Antibody substitutions against a DUF2384 domain

Target, a DUF2384 domain-containing protein from a Gammaproteobacteria bacterium: MSANLMQVLGGRQVFGARAHRVDLLAEIERGLPIKAYERVAHTLALSPDEEDRLLQVSLRTRARWKRRSRLDPAVSDRVARLARILALAEEVLEDRSHAVGWLREPSESLGGRRPLEVLATDAGAEKVSNLLYQMEYGLYA

Starting antibody Fv: VH: EVKLVESGGGLVKPGGSLKLSCTASGIQFSLFRMSWVRQIPEKRLEWVASIKSSGETYYPDSVKGRFTISRDNVRNILYLQMSSLRSEDTALYYCARGRSIRYWGQGTLVTVSS VL: DIVMTQAAFSNPVTLGTSASISCRSTKSLVTSDGTQYFYWYLQKPGQSPQLLIYQVSNRFSGVPDRFSSSGSGTDFTLRISRVEAEDVGVYYCAQRLDDSATFGGGTKLEIK

Co-folded model of the target and the binder:
Amino acid sequence: MSANLMQVLGGRQVFGARAHRVDLLAEIERGLPIKAYERVAHTLALSPDEEDRLLQVSLRTRARWKRRSRLDPAVSDRVARLARILALAEEVLEDRSHAVGWLREPSESLGGRRPLEVLATDAGAEKVSNLLYQMEYGLYA
Amino acid sequence: EVKLVESGGGLVKPGGSLKLSCTASGIQFSLFRMSWVRQIPEKRLEWVASIKSSGETYYPDSVKGRFTISRDNVRNILYLQMSSLRSEDTALYYCARGRSIRYWGQGTLVTVSS
Amino acid sequence: DIVMTQAAFSNPVTLGTSASISCRSTKSLVTSDGTQYFYWYLQKPGQSPQLLIYQVSNRFSGVPDRFSSSGSGTDFTLRISRVEAEDVGVYYCAQRLDDSATFGGGTKLEIK
């Protein structure tokens, strides 16, 4: 697991001392900690509408979490998708604030859509990932 | 397309100063690390300065204190201010973009000679 | 202070045969996430350097599959199968482990 990905998910504050040894596949299958969801949503400054569209988390869904410590596996997978893309953007742009800003700005390469808007699907995430690699390496020039 | 064009090279005496410029087009300049790399004719490449999008700067010991990298993110211009120049600073100076140093200009020649 | 070392010349090769170029660093280039910021560049006569391989083994877009690169830690090798005339030039290895960059001295590929 990438050290930057673990930091995006909350690092030691969420996973404790074992953060360096976390098997992400197993965590997604069990459900990520709800604290990981909160860290990603906060870092990206997601609105309630964005939480619903990107993560399929409504206010009703959040109400059901009051007595739980872990997300459903499906929500965990979508949170991990956002976290992976944020981690990649931070690696390419070498600044968290610029990475978040880039994810929220319209992109000509995405037909004017914001990169964040297309992260509701794996196909969209793949497009954003390829765009970040193209920006650094020119893979599709 | 990505294009980097260096300028400002020339002949200068030891101890002198020179400011290089690099105009960038076809890229999101303000988002990327920019670097200067020099090449002594028919010899090795040597990194001489980098500046992150955040404004943080980095230099090797060979030029630290003598060279200053800066950027104008509005006009998409990278600068290298060189002072206390020595004959060993004679080189072709390339502008480069990115963590990988993927995009290179054509270089501008700096000659330090009496 | 990472030093990248390569031989100045490859053995001259016949067109269509294979060549290997080695590079050694004084420090392991493996980061905590397993990524290795190790690169190969080609400088053809009269041109600027161009990126050939990034992060040890990934071919840059448009680089023929006859180029391959391997290695880990401190020892890295670029291999060129079926050498063509357009492959002539100087091959530089480089590291970007920290906020610095260090280039090897370059290896000139020669054709018989």

The site spans the target's helical residues E91–L93, H98, W102 and Y133–Y137, and loop residues E94, D95 and G138–A141. Antibody residues carry H: (heavy) or L: (light) and are numbered sequentially along each chain; unprefixed residues are the target's. All structures and binding effects here are predicted rather than measured. Each mutant is built on and compared with the template, the best design so far.

1. Problem: Does H:K52R with L:Y54R strengthen binding? Solution: No, predicted binding stays about the same, so neither is kept. In CDR-H2, H:K52 rests against E94, whereas the arginine finds no lasting partner. Framework position L:54 trades contact with Y137 for a salt bridge to E91, and the antibody sits differently.

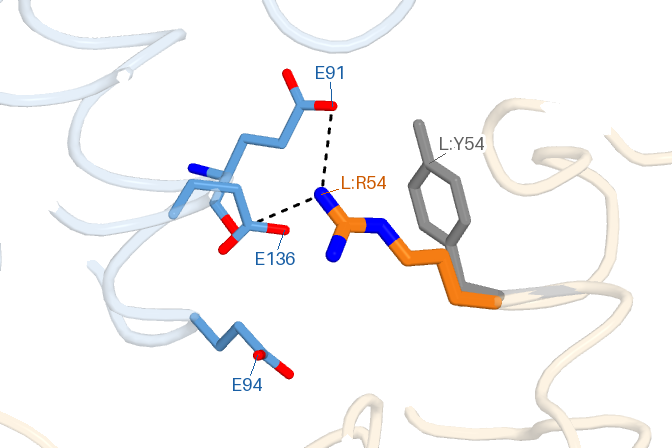
L:Y54R near E91, E94 and E136, with the old binder overlaid on the new pose (old side chain gray, new orange, target blue). Here and below, any dashes link polar atoms that lie close in one sampled model; the text goes by what most predictions agree on, which may be fewer bonds.

2. Problem: How does binding shift, if at all, with H:F32Y? Solution: It is predicted to shift downward. In CDR-H1, H:F32 lies against L93 and M135, and the mutant cannot be placed reliably. A hydroxyl may be unwelcome on this nonpolar patch.

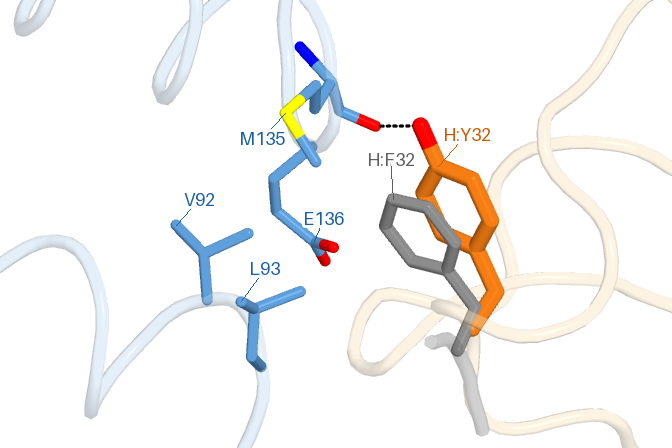
H:F32Y near V92, L93, M135 and E136.

3. Problem: Consider H:G98R. Does it raise, lower or preserve binding? Solution: It lowers predicted binding. This CDR-H3 glycine only grazes E136, and the mutant's placement is uncertain. Arginine could complement the acid, but the loop may need glycine's small size or flexibility.

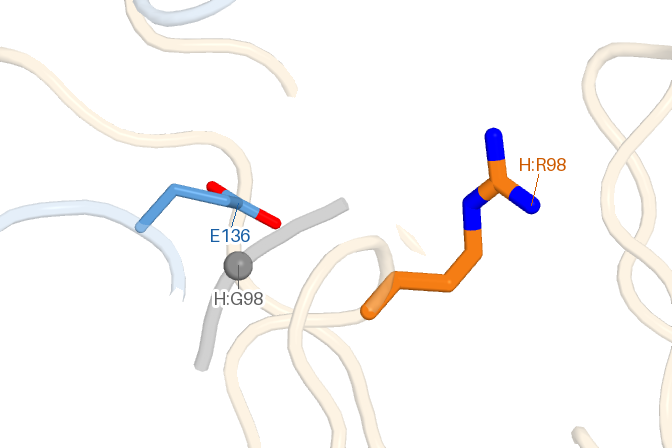
H:G98R near E136, overlaid on the template's pose.

4. Problem: Is H:R102Q with L:D99N positive, negative or null for affinity? Solution: Positive, by prediction, and both enter the template. In CDR-H3, H:R102 contacts Y137 and hydrogen-bonds to its backbone; glutamine bonds to the E136 backbone instead. In CDR-L3, asparagine removes a negative charge beside E94, plausibly easing repulsion. H:R99 also gains contact with E91, though it and H:S100 lose backbone bonds to E136. Neither substitution can be credited alone.

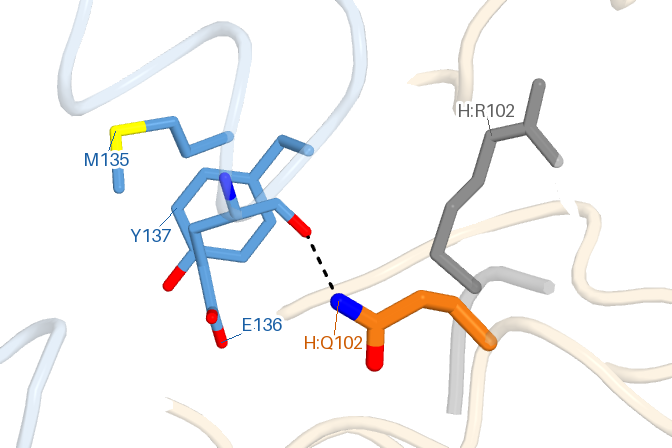
H:R102Q near M135, E136 and Y137.

5. Problem: In which direction does H:R33H with L:S61Y move binding? Solution: Steeply downward, as modelled. H:R33 in CDR-H1 forms a salt bridge with E94, and L:S61 in CDR-L2 touches G138 and L139. No dependable pose emerges. Mostly neutral histidine would replace that bridge poorly, but tyrosine's bulk could also be responsible.

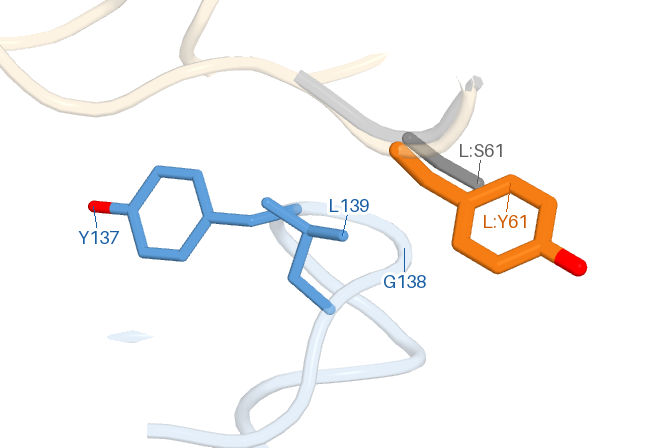
L:S61Y near Y137, G138 and L139, overlaid on the template's pose.

6. Problem: Does H:R97L with H:R99Y strengthen binding? Solution: No, predicted binding gets much weaker. In CDR-H3, H:R97 hydrogen-bonds to the M135 backbone, while H:R99 forms salt bridges with E91 and E136 and also reaches E94 and Y137. The mutant's pose is unresolved. Losing positive charge against so acidic a surface is a likely cause, though the two effects are inseparable.

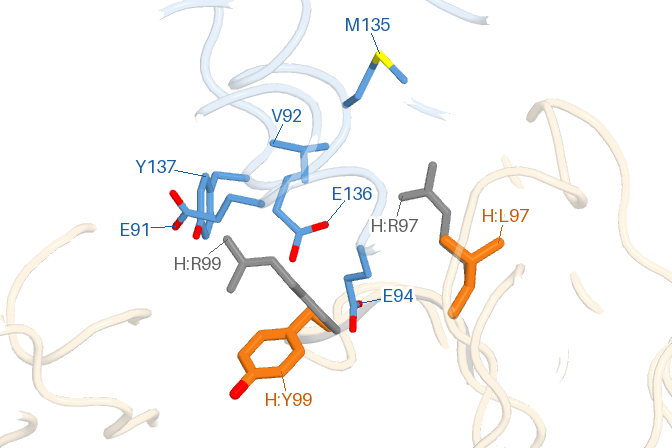
H:R97L and H:R99Y near E91, E94, M135, E136 and Y137.

7. Problem: How does binding shift with H:L31V and L:R59E? Solution: It shifts downward in the prediction, leaving no trustworthy pose. H:L31 in CDR-H1 leans on L93, which the shorter valine may struggle to reach. L:R59 in CDR-L2 has no regular partner, but reversing its charge could disfavor this acidic site. Either may be responsible.

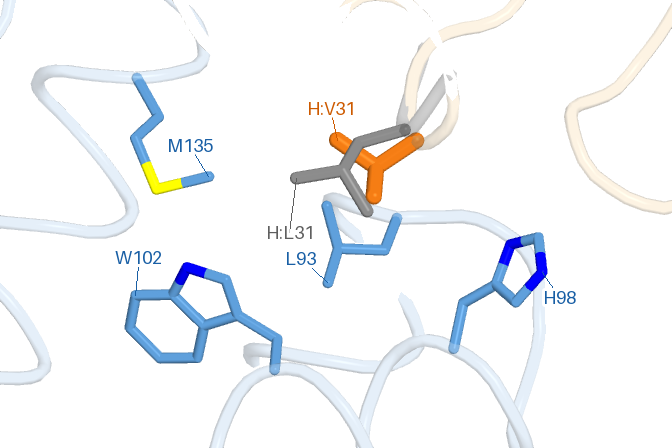
H:L31V near L93, H98, W102 and M135.

8. Problem: Consider H:F32P with H:R99H. Does it raise, lower or preserve binding? Solution: It sharply lowers computed binding, and the pose becomes uncertain. Proline removes the ring lying against M135 and may distort CDR-H1. Histidine lacks the reach and steady charge with which H:R99 engages E91 and E136. Both losses could contribute.

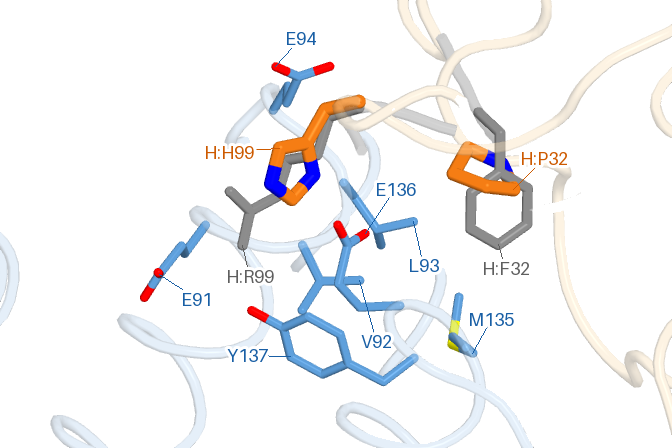
H:F32P and H:R99H near E91, L93, M135 and E136.

9. Problem: Is H:S100R with L:S61R positive, negative or null for affinity? Solution: Strongly negative, by prediction. H:S100 in CDR-H3 hydrogen-bonds to E136, and L:S61 adjoins G138 and L139. The mutant has no reliable placement. Long arginines may crowd either spot, so an acidic site need not reward extra positive charge.

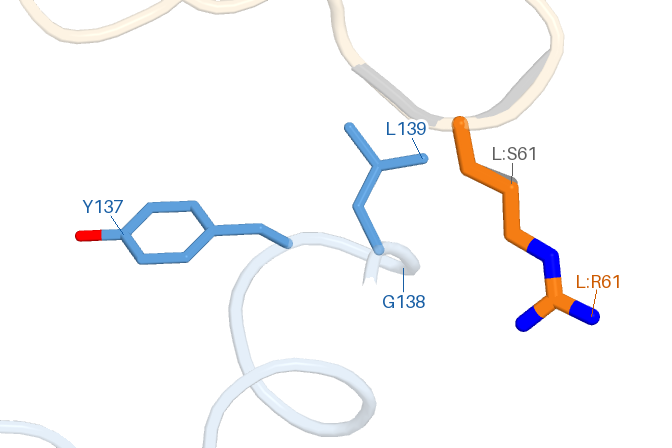
L:S61R near Y137, G138 and L139, overlaid on the template's pose.

10. Problem: In which direction does L:F60V move binding? Solution: Steeply upward, as modelled, and it joins the template. This CDR-L2 phenylalanine contacts only Y137; valine keeps that contact and adds L139 and Y140. The smaller nonpolar side chain apparently lets the target's tail settle closer. Elsewhere, H:L31 gains H98, H:F32 gains L93 and H:S100 gains Y137, while L:S61 leaves G138 and L139 and H:R99 loses its bond to Y137.

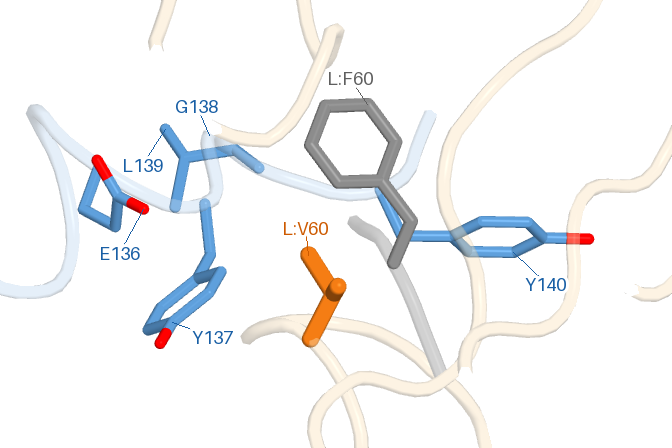
L:F60V near Y137, G138, L139 and Y140.

11. Problem: Does L:Y54M strengthen binding? Solution: No, predicted binding weakens. Methionine still touches Y137, but L:L51 loses contact with that residue, and hydrogen bonds from L:Q55 to Y137 and L:K44 to Y140 disappear. The tyrosine ring may organize its neighbors in this pose; the earlier arginine mutant, which was tolerated, sat differently.

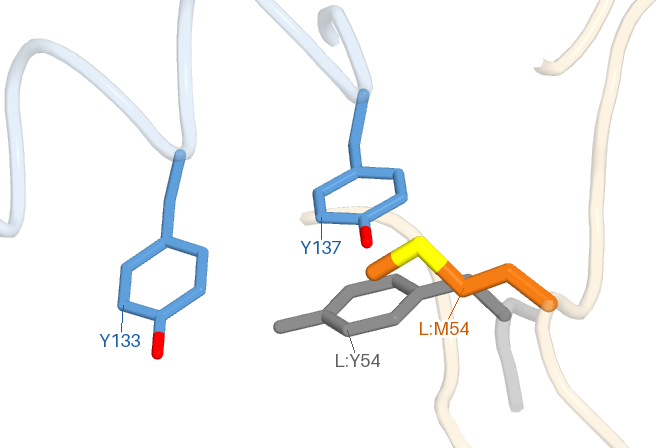
L:Y54M near Y133 and Y137.

12. Problem: How does binding shift with H:S30G? Solution: It hardly shifts in the prediction, and the template stands. Serine and glycine alike only brush H98, suggesting that this CDR-H1 side chain contributes little.

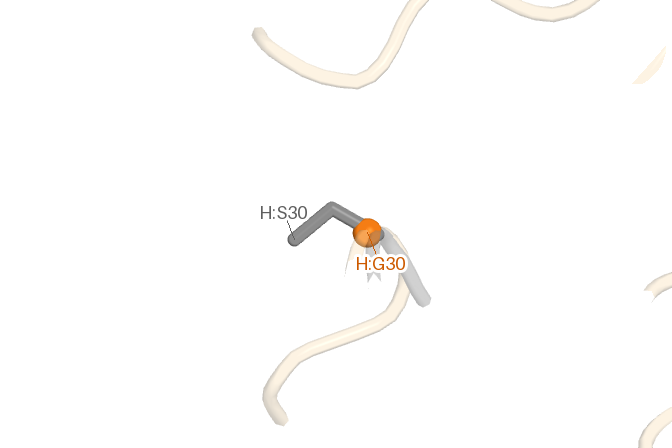
H:S30G, with no target residue close enough to draw.

13. Problem: Consider H:S54T. Does it raise, lower or preserve binding? Solution: It raises predicted binding and is carried forward. The CDR-H2 serine has no persistent partner, whereas threonine rests against D95. Its extra methyl group probably fills a small gap while the hydroxyl is retained.

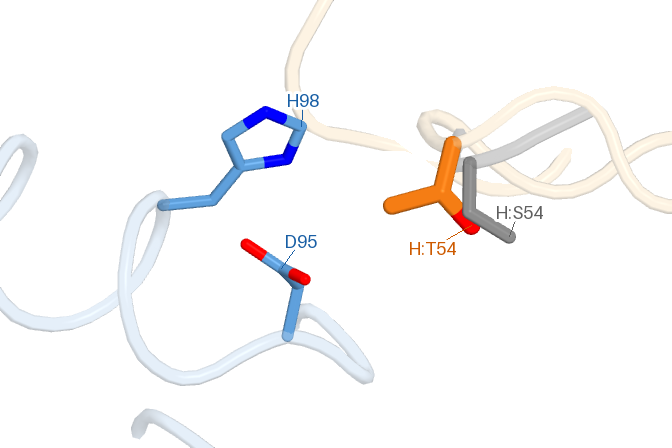
H:S54T near D95 and H98.

14. Problem: Is L:S61H positive, negative or null for affinity? Solution: Most likely null, by prediction, so it is set aside. Histidine keeps the serine's main-chain hydrogen bond with Y140 and adds contact with L139. H:Q102 meanwhile swaps backbone partners, from M135 and E136 to Y137. Added contact evidently need not bring a gain.

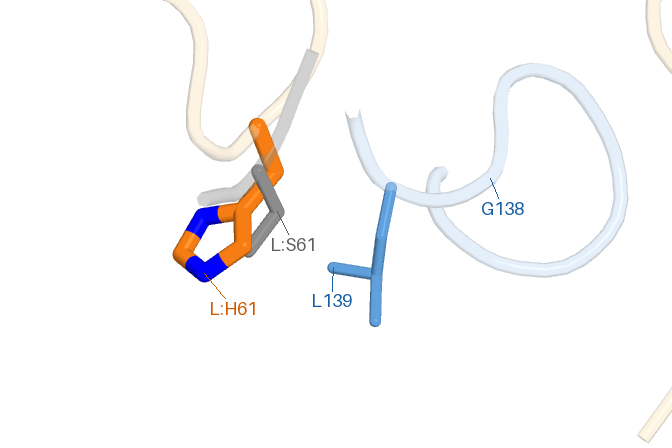
L:S61H near G138 and L139.

15. Problem: In which direction does H:Y103H with L:S61H move binding? Solution: Upward, as modelled, and both enter the template. In CDR-H3, H:Y103 hydrogen-bonds to the Q134 backbone and touches G138; histidine merely skims this stretch. L:H61 and H:Q102 behave much as in the previous mutant, while H:R99 gains V92 and H:S100 regains a backbone bond to E136. Since L:S61H alone changes little, the gain points to H:Y103H, by itself or in combination. Its own contacts do not explain this, but a smaller ring may let the loop resettle.

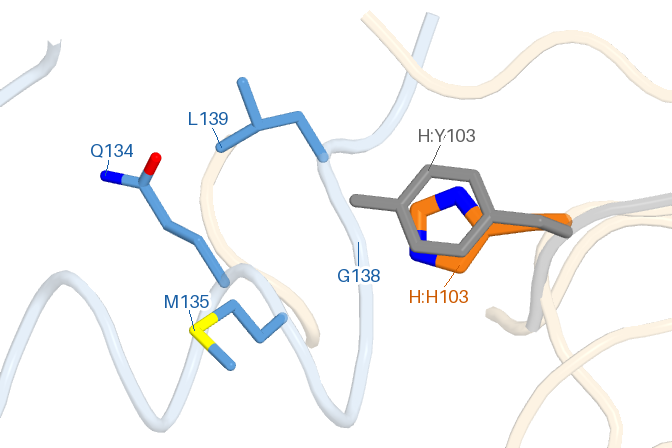
H:Y103H near Q134, M135, G138 and L139.

16. Problem: Does H:S100Y strengthen binding? Solution: No, predicted binding gets much weaker. Tyrosine still touches E136 and Y137 but loses the serine's side-chain and backbone hydrogen bonds to E136. H:R99 also loses V92, and L:L51 loses Y137. Together with the earlier arginine mutant, this suggests that the position needs a small hydrogen-bonding residue.

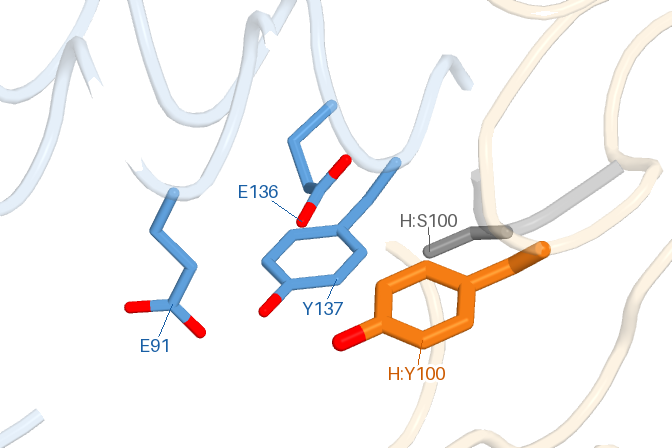
H:S100Y near E91, E136 and Y137.

The best design carries H:S54T, H:R102Q, H:Y103H, L:F60V, L:S61H and L:D99N. It has a confidently modelled interface and is predicted to bind far better than the starting antibody.

Final sequence: VH: EVKLVESGGGLVKPGGSLKLSCTASGIQFSLFRMSWVRQIPEKRLEWVASIKSTGETYYPDSVKGRFTISRDNVRNILYLQMSSLRSEDTALYYCARGRSIQHWGQGTLVTVSS VL: DIVMTQAAFSNPVTLGTSASISCRSTKSLVTSDGTQYFYWYLQKPGQSPQLLIYQVSNRVHGVPDRFSSSGSGTDFTLRISRVEAEDVGVYYCAQRLDNSATFGGGTKLEIK

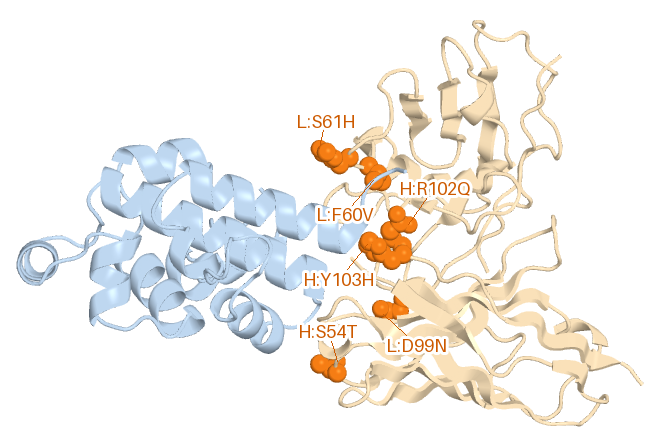
The final complex, with the target pale blue, the binder pale orange and the substituted side chains as orange spheres.

Against this target, the predictions favor well-placed arginines: H:R33 at E94, H:R99 between E91 and E136, and H:R97 at the M135 backbone, although these are only ever replaced alongside another substitution. They favor nonpolar H:L31 and H:F32 over L93, W102 and M135, a small hydrogen-bonding H:S100 at E136, and threonine at H:54 beside D95. Along Y137–Y140, they favor the aromatic L:Y54 and a compact, nonpolar L:V60, with L:H61 bonding to the Y140 backbone. H:Q102, L:N99 and H:H103 are supported only in combinations. The predictions argue against bulk at H:98 or H:100, a hydroxyl on H:F32, methionine at L:54, and adding positive charge without regard to the room available.